Biochemist: What surface of the target does the binder cover?

Structural biologist: The target is a response regulator receiver protein from Anaerolinea. The patch spans a helix near its N-terminus, the start of a helix near its C-terminus, and the loops leading into both. The structures and binding outcomes here are all computer predictions, not measurements.

Biochemist: The target sequence is: MMKIMLVDDDRTMQAILKTLLEMDKHQVVLWDGTSESDIFAQIVQEMPDLILLDYYLRDRNGIEIVKQLRQEPQTSHIRVIMTSGQYLRDECLEAGADAFLLKPYMPDELLRLLHQVQQNG

The starting minibinder is: SAQKRIDALLLELVKAIETLSREEFDRKYDETEREIARIDLEDYGRPIPQQYRMLRWIRRRFRRRLQ

Backbone model:
């Protein structure tokens, strides 16, 4: 069981993922999606075990978030899986992500990756 | 939007995994699949592979519930 934060501006997909992850006994927190919220500030407030982070977030790149998490001691341990419809695996891993999922992916691919990331930490 | 409509249909079906009888689920599954096909045809007639893979996964998860 992990506390997983979903950072994606597609609210319907977040609800689907939340339901699926909760069926597998995870605690799920959704990014609130407002322009007034600093994503980093919410991550620090929630202190999740893992973040599922979309590469494209409105007016910023998820890479920037990963780099910021790795630079701060209090968040440098948080596991990050990045997702995108474009193949950006090497770029995401270089920035500090623990894994990458290319969309479209199957629920079992995500669940397997979650177990893998949990084991390697 | 078409994607949002499809996501909502899938969410309803996921929620049904734990609650519907076999007959109720089969009817809801078939209707969901047909409605997604109608939405795809309206939008461009192009299949969106992720949603059909998700449909098959949901059906397998439901069948595990019955065991």
């Amino acid at each position: 069981m992990m506390k997983i934060m979903l950072v994606d501006d597609d609210r319907t997909m977040q609800a689907i993922l939340k339901t699926l992850l909760e069926m597998d006994k995870h605690q799920v927190v959704l990014w609130d999606g407002t322009s007034e919220s600093d994503i980093f500030a919410q991550i620090v407030q929630e202190m999740p075990d893992l973040i599922l982070l979309d590469y494209y977030l409105r007016d910023r790149n998820g890479i920037e978030i990963v780099k910021q998490l790795r630079q701060e001691p209090q968040t440098s341990h948080i596991r990050v899986i990045m997702t995108s419809g474009q193949y950006l695996r090497d770029e995401c891993l270089e920035a500090g992500a623990d894994a990458f999922l290319l969309k479209p992916y199957m629920p079992d691919e995500l669940l397997r990756l979650l177990h893998q990331v949990q084991q390697n930490g | 939007s078409a994607q949002k409509r499809i996501d909502a249909l899938l969410l309803e079906l996921v929620k049904a995994i734990e609650t519907l009888s076999r007959e109720e689920f089969d009817r809801k599954y078939d209707e969901t699949e047909r409605e997604i096909a109608r939405i795809d045809l309206e939008d461009y007639g192009r299949p969106i592979p992720q949603q059909y893979r998700m449909l098959r996964w949901i059906r397998r998860r439901f069948r595990r519930r019955l065991q």

The first candidate carries L11Y, V14W and I17Y in the binder's first helix. Are they predicted to help or hurt?

Structural biologist: They hurt. Neither this candidate nor the starting design has a reliable placement on the target, so contacts can't say why three aromatics fare worse. The starting design remains the parent, the best so far, on which each candidate is built.

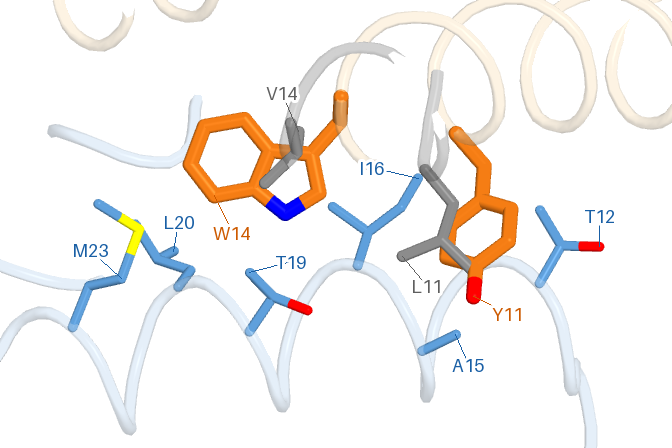
V14W and L11Y near target Ala15, Ile16 and Leu20, with old side chains gray, new ones orange and target residues blue. Each close-up shows one of several predicted models, with close polar atoms joined by dashes; only those that persist from model to model count as bonds in the text.

Biochemist: Is the binder expected to bind better with K4R?

Structural biologist: No, about the same. This first-helix edit keeps the positive charge, and the binder still finds no definite position. It isn't kept.

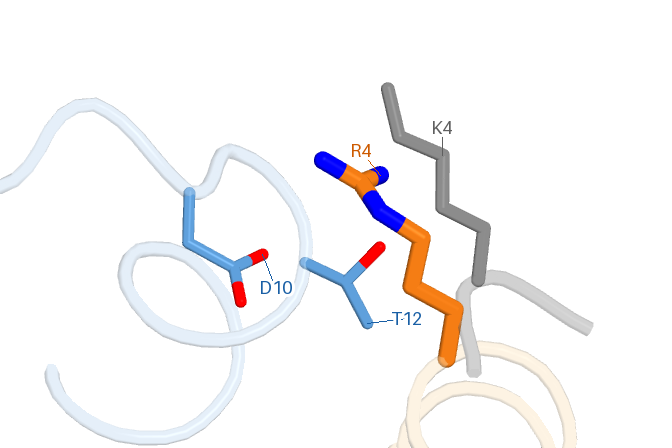
K4R with target Asp10 and Thr12.

Biochemist: Are D7N, L11I and R61K together likely to strengthen binding?

Structural biologist: No, they're probably neutral. They remove a negative charge and reshape a hydrophobic side chain in the first helix, and swap one cation for another in the third. The placement stays uncertain, and the parent stands.

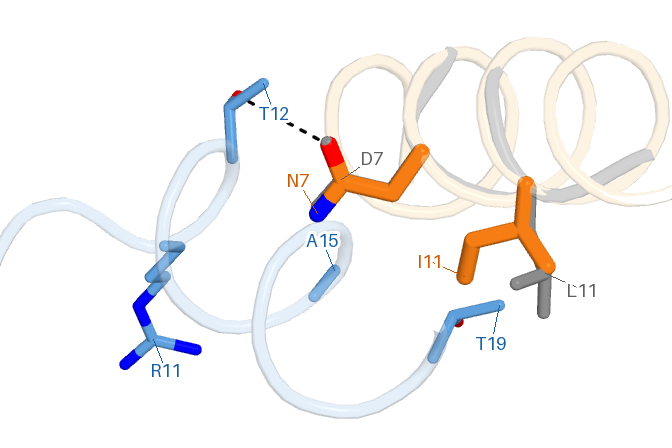
D7N and L11I near target Arg11, Thr12, Ala15 and Thr19, with the old binder laid onto the new pose.

Biochemist: Tell me whether the candidate with D7Y, V14L and Q50R gains or loses predicted affinity.

Structural biologist: It gains a great deal, and the binder now has a well-defined position. In its first helix, Tyr7 lies against the target's Thr12, Met13 and Met106 and hydrogen-bonds to the backbone of Tyr105, while Leu14 meets the target's Ile16 and Leu20. From the third helix, Arg50 rests on the target's Pro104 and Met106 and hydrogen-bonds to the Pro104 backbone.

Tyrosine plausibly suits this spot because it offers both a ring to bury and a hydroxyl to bond, and arginine has the reach to find a backbone carbonyl. The edits arrive together, though, so none gets individual credit. This is the new parent.

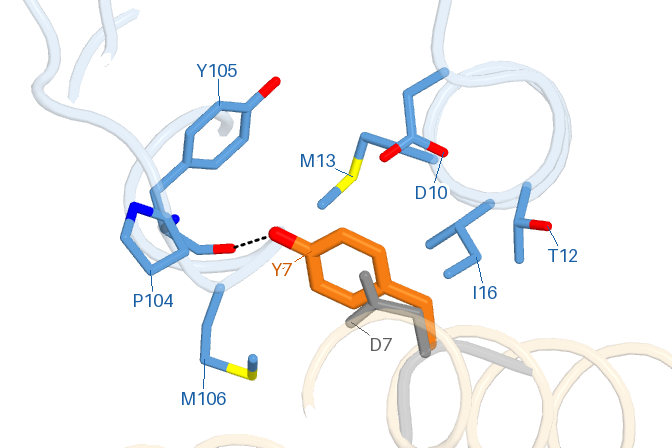
D7Y among target Thr12, Met13, Tyr105 and Met106, with the old binder laid onto the new pose.

Biochemist: Do L10F, D26E and Q51H help or hurt in the prediction?

Structural biologist: They hurt, and are dropped. The binder's Leu10 only grazes the target's Ile16, Met106 and Pro107, whereas Phe10 settles against Met106. His51 touches that methionine as Gln51 does, and position 26, in the second helix, makes no lasting contact either way. Meanwhile, the binder's Tyr7 and Met54 both lose Met106. The ring may be displacing them, but the other edits could contribute.

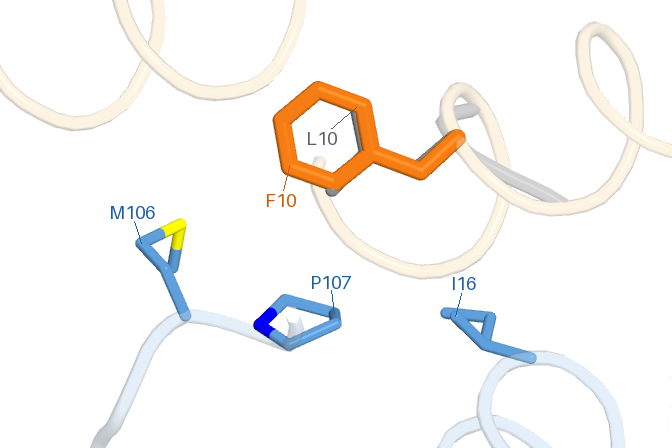
L10F beside target Ile16, Met106 and Pro107.

Biochemist: Does the modelled binding improve with Q3R, L11I and L14Q?

Structural biologist: No, it's far worse, and the binder loses its defined position. In the parent, Gln3 touches the target's Pro104, Leu11 sits on Thr12, Ala15 and Ile16, and Leu14 covers Ile16 and Leu20. Three contact points on one helix change at once, so the blame can't be divided here.

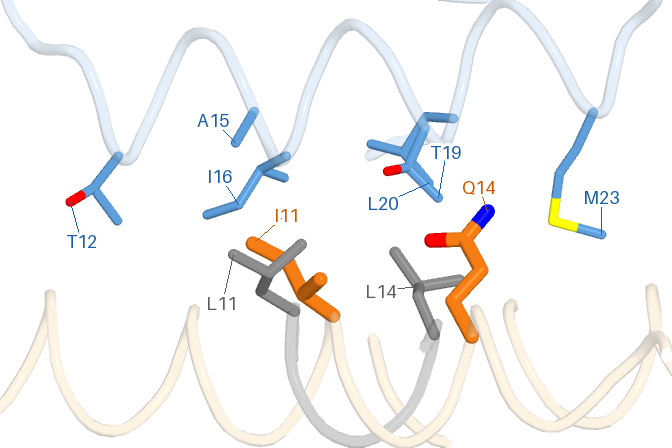
L11I and L14Q along target Thr12, Ala15, Ile16 and Leu20.

Biochemist: Is L11F likely to strengthen binding?

Structural biologist: No, it probably weakens it severely. Leucine's fit against the target's Thr12, Ala15 and Ile16 gives way to no dependable placement at all. Phenylalanine is hydrophobic too, so I infer that shape matters: a rigid ring may sit poorly against that helix surface.

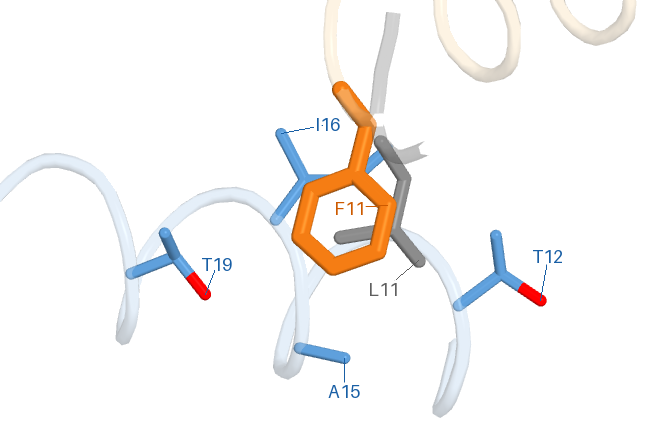
L11F facing target Thr12, Ala15, Ile16 and Thr19.

Biochemist: Tell me whether R61K, on its own in this parent, gains or loses computed affinity.

Structural biologist: It loses a lot. The binder's Arg61 forms a salt bridge with the target's Asp24, and with lysine the whole arrangement becomes uncertain. Positive charge alone apparently isn't enough; arginine's reach and its several hydrogen-bond donors may matter. The earlier neutral result that included this edit comes from a binder with no settled interface to lose.

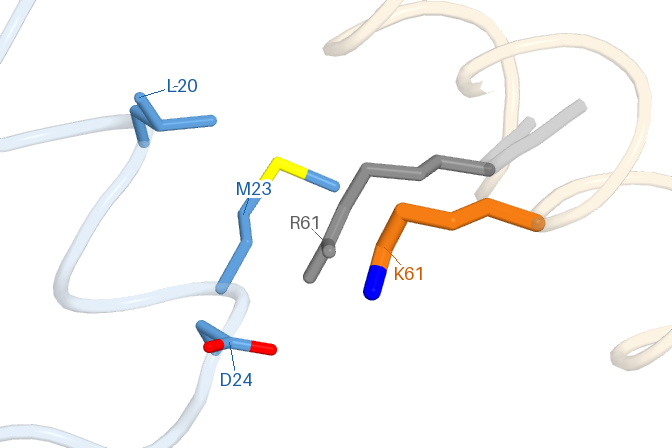
R61K near target Leu20, Met23 and Asp24.

Biochemist: Is L11Y by itself predicted to help or hurt?

Structural biologist: It hurts. Tyr11 keeps leucine's contacts with the target's Ala15 and Ile16 but gives up Thr12, and the binder's Leu10 picks up Met106 without making up for it. Both rings lose to leucine, which suggests a preference for a smaller aliphatic side chain. The contacts don't explain why tyrosine costs less than phenylalanine.

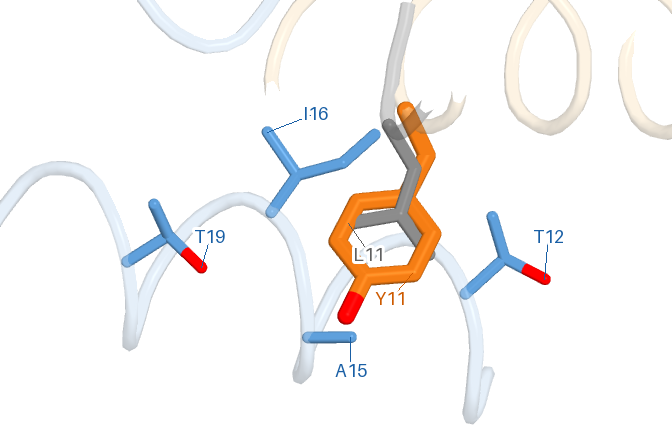
L11Y facing target Thr12, Ala15, Ile16 and Thr19.

Biochemist: Is the binder expected to bind better with K4F?

Structural biologist: No, far worse, and it no longer has a clear placement. The binder's Lys4 has no persistent contact with the target, so no broken interaction accounts for this. Losing a charge or exposing a greasy ring could matter, but that's conjecture.

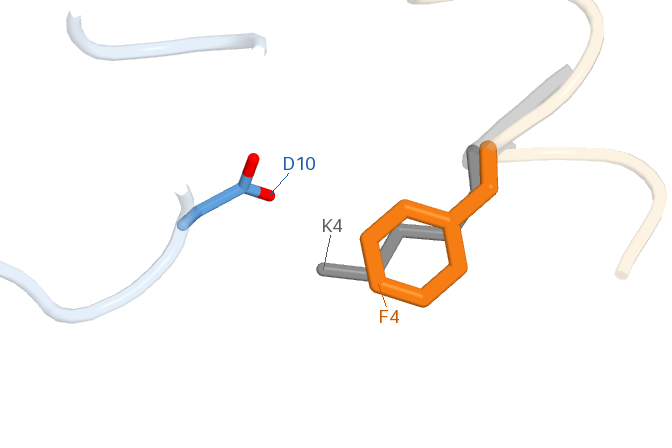
K4F near target Asp10, with the variant laid onto the earlier design's pose.

Biochemist: Is L10Y likely to strengthen binding?

Structural biologist: No, it probably weakens it. Leucine's glancing contacts give way to a ring pressed against the target's Met106, and the binder's Met54 loses its hold on that residue. This echoes the Phe10 candidate, now with a single edit. A large side chain here seems to compete with its own neighbour, so the parent keeps leucine.

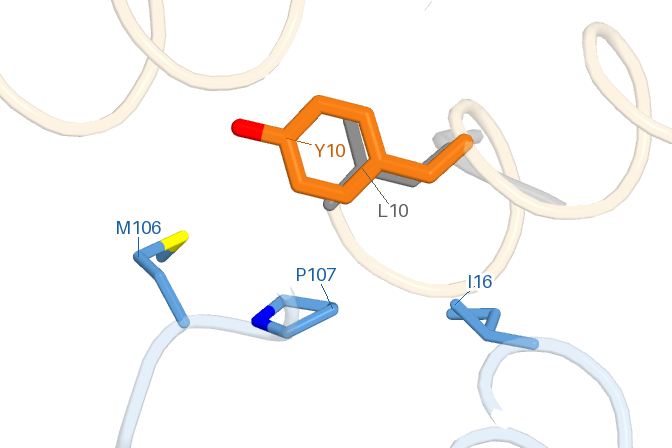
L10Y beside target Ile16, Met106 and Pro107.

Biochemist: Tell me whether L14Q alone gains or loses predicted affinity.

Structural biologist: It loses heavily, and the binder's position is again unresolved. Leu14 covers the target's Ile16 and Leu20, which offer no side-chain hydrogen-bonding partners, so burying an amide there is presumably costly. This edit could be enough to explain the earlier triple that contains it, leaving the effects of Q3R and L11I unknown.

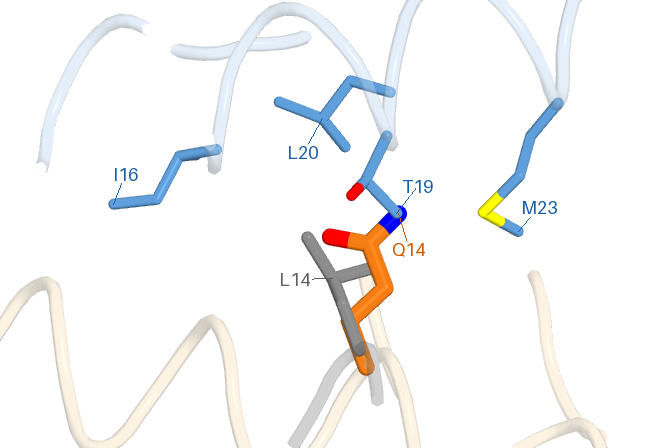
L14Q near target Ile16, Thr19, Leu20 and Met23.

Biochemist: Does R61F help or hurt in the prediction?

Structural biologist: It hurts. Phe61 trades the salt bridge to the target's Asp24 for contact with Met23, and the binder's Arg50 loses its hydrogen bond to the target's Pro104 backbone. The ring costs less than lysine does, perhaps because the methionine gives it something to lean on. Arginine beats both and stays.

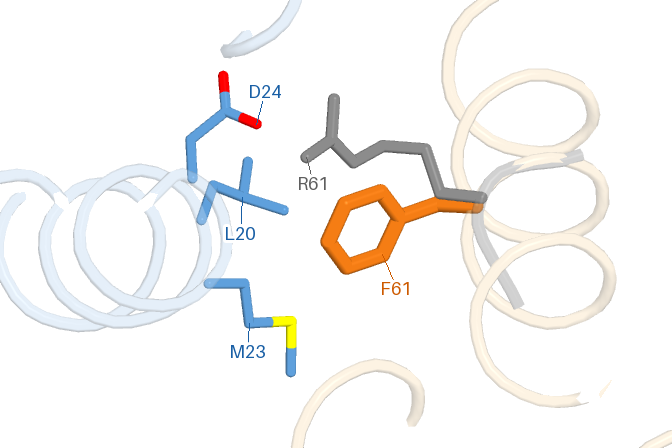
R61F near target Leu20, Met23 and Asp24.

Biochemist: Does the modelled binding improve with R53K?

Structural biologist: No, it's far worse. Arg53, on the binder's third helix, forms salt bridges with both Asp108 and Glu109 of the target, and the lysine version has no reliable placement. A broad guanidinium group can span two carboxylates more readily than a single amine can, which may be the difference.

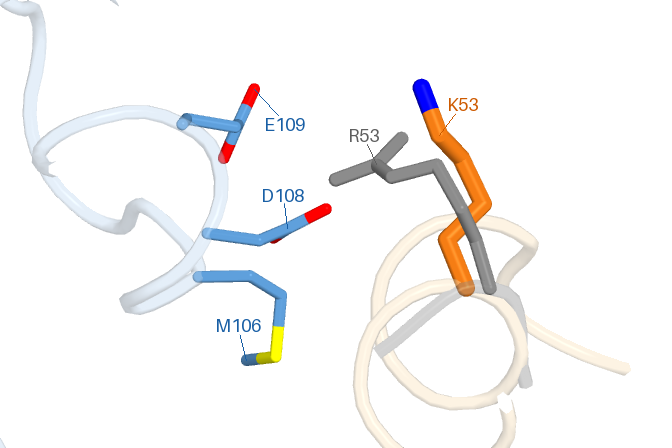
R53K near target Met106, Asp108 and Glu109, with the variant laid onto the earlier design's pose.

Biochemist: Is L10V likely to strengthen binding?

Structural biologist: Yes, likely. Where leucine only brushes the target's Ile16, Met106 and Pro107, valine sits properly against Ile16. The binder's Arg53 also gains packing against the target's Glu109. Taken with the rings tried here, this suggests a tight spot where a compact side chain lets the surfaces settle together. This candidate becomes the parent.

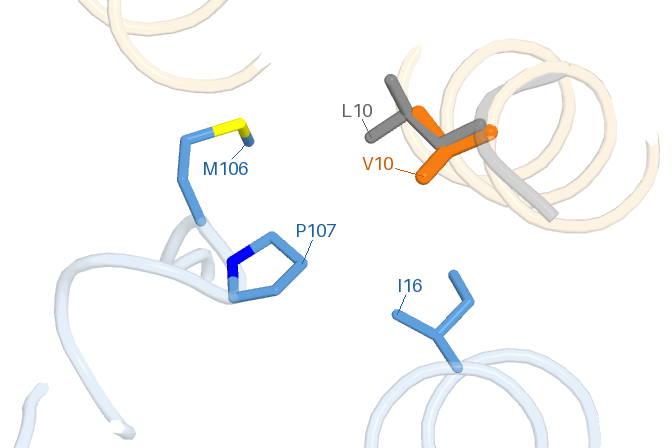
L10V beside target Ile16, Met106 and Pro107.

Biochemist: Tell me whether L14V gains or loses computed affinity.

Structural biologist: It gains, and becomes the parent. Leucine's contacts with the target's Ile16 and Leu20 shift to Thr19 and Leu20. The target's Met23 now meets the binder's Ile17 in place of Arg65. Valine stays nonpolar, unlike glutamine, and its smaller size may let the helix seat better. It also restores the starting residue, which suggests that the earlier large gain owes more to D7Y, Q50R or both than to V14L.

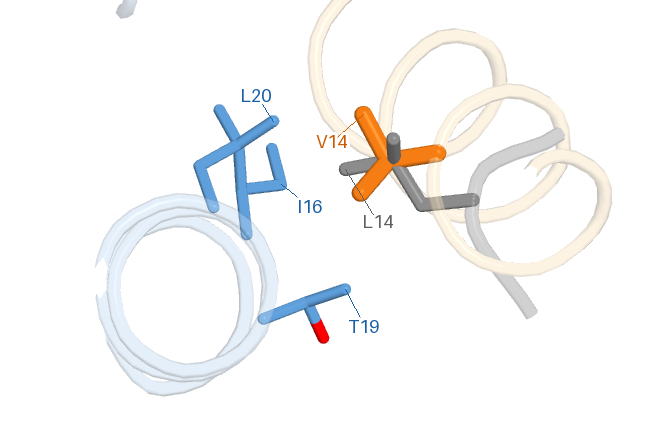
L14V against target Ile16, Thr19 and Leu20.

Biochemist: Is Q3N predicted to help or hurt?

Structural biologist: Neither. The binder's Asn3 touches the target's Pro104 just as Gln3 does, so either amide length seems to serve. The parent keeps glutamine.

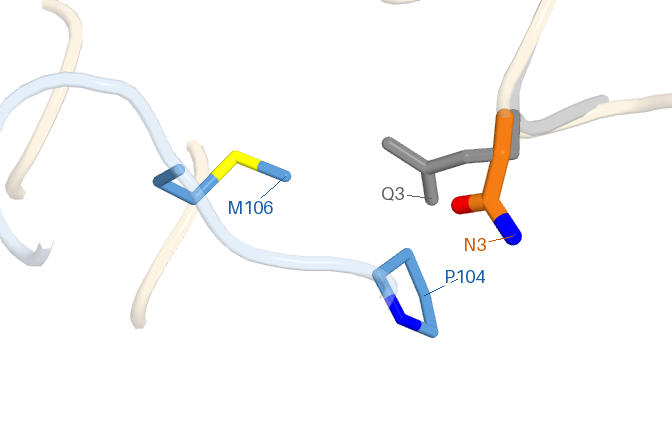
Q3N near target Pro104 and Met106.

Biochemist: Which design comes out best overall?

Structural biologist: The one with D7Y, L10V and Q50R, and valine back at position 14. It is predicted to bind far better than the starting design, with a well-defined interface.

Its sequence is: SAQKRIYALVLELVKAIETLSREEFDRKYDETEREIARIDLEDYGRPIPRQYRMLRWIRRRFRRRLQ

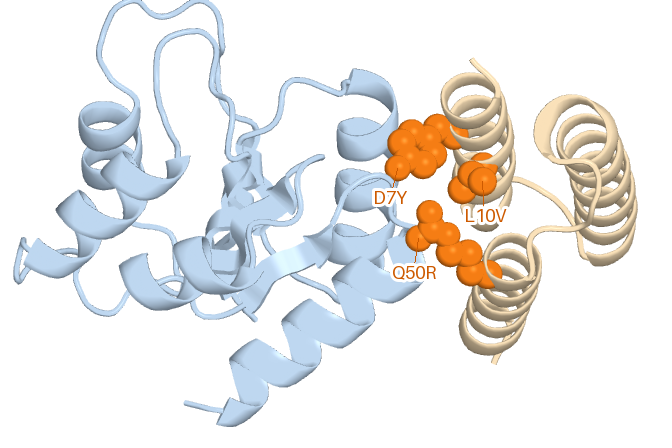
The whole final complex, with the target pale blue, the binder pale orange and side chains that differ from the start as orange spheres.

Biochemist: So what does this target want from a binder?

Structural biologist: On the binder's first helix, the predictions favor modest aliphatic side chains: Val10 on the target's Ile16, Leu11 on Thr12, Ala15 and Ile16, and Val14 on Thr19 and Leu20, with Ile17 reaching Met23. Tyr7 lies against the target's Asp10, Thr12 and Met13 and bonds to the Tyr105 backbone, though its contribution is never separated from that of Arg50.

On the third helix, they favor arginines facing the target's acids. Arg53 pairs with Asp108 and Glu109, Arg61 with Asp24 and the Leu20 backbone, and Arg50 with Glu109 and the Pro104 backbone. Among them, the binder's Met54 covers the target's Met106, Pro107 and Asp108, and Trp57 covers Leu20, Asp108 and Leu111, although neither is varied.

They argue against aromatic rings at binder positions 4, 10, 11 and 61, glutamine at 14, and lysine in place of arginine at 53 or 61.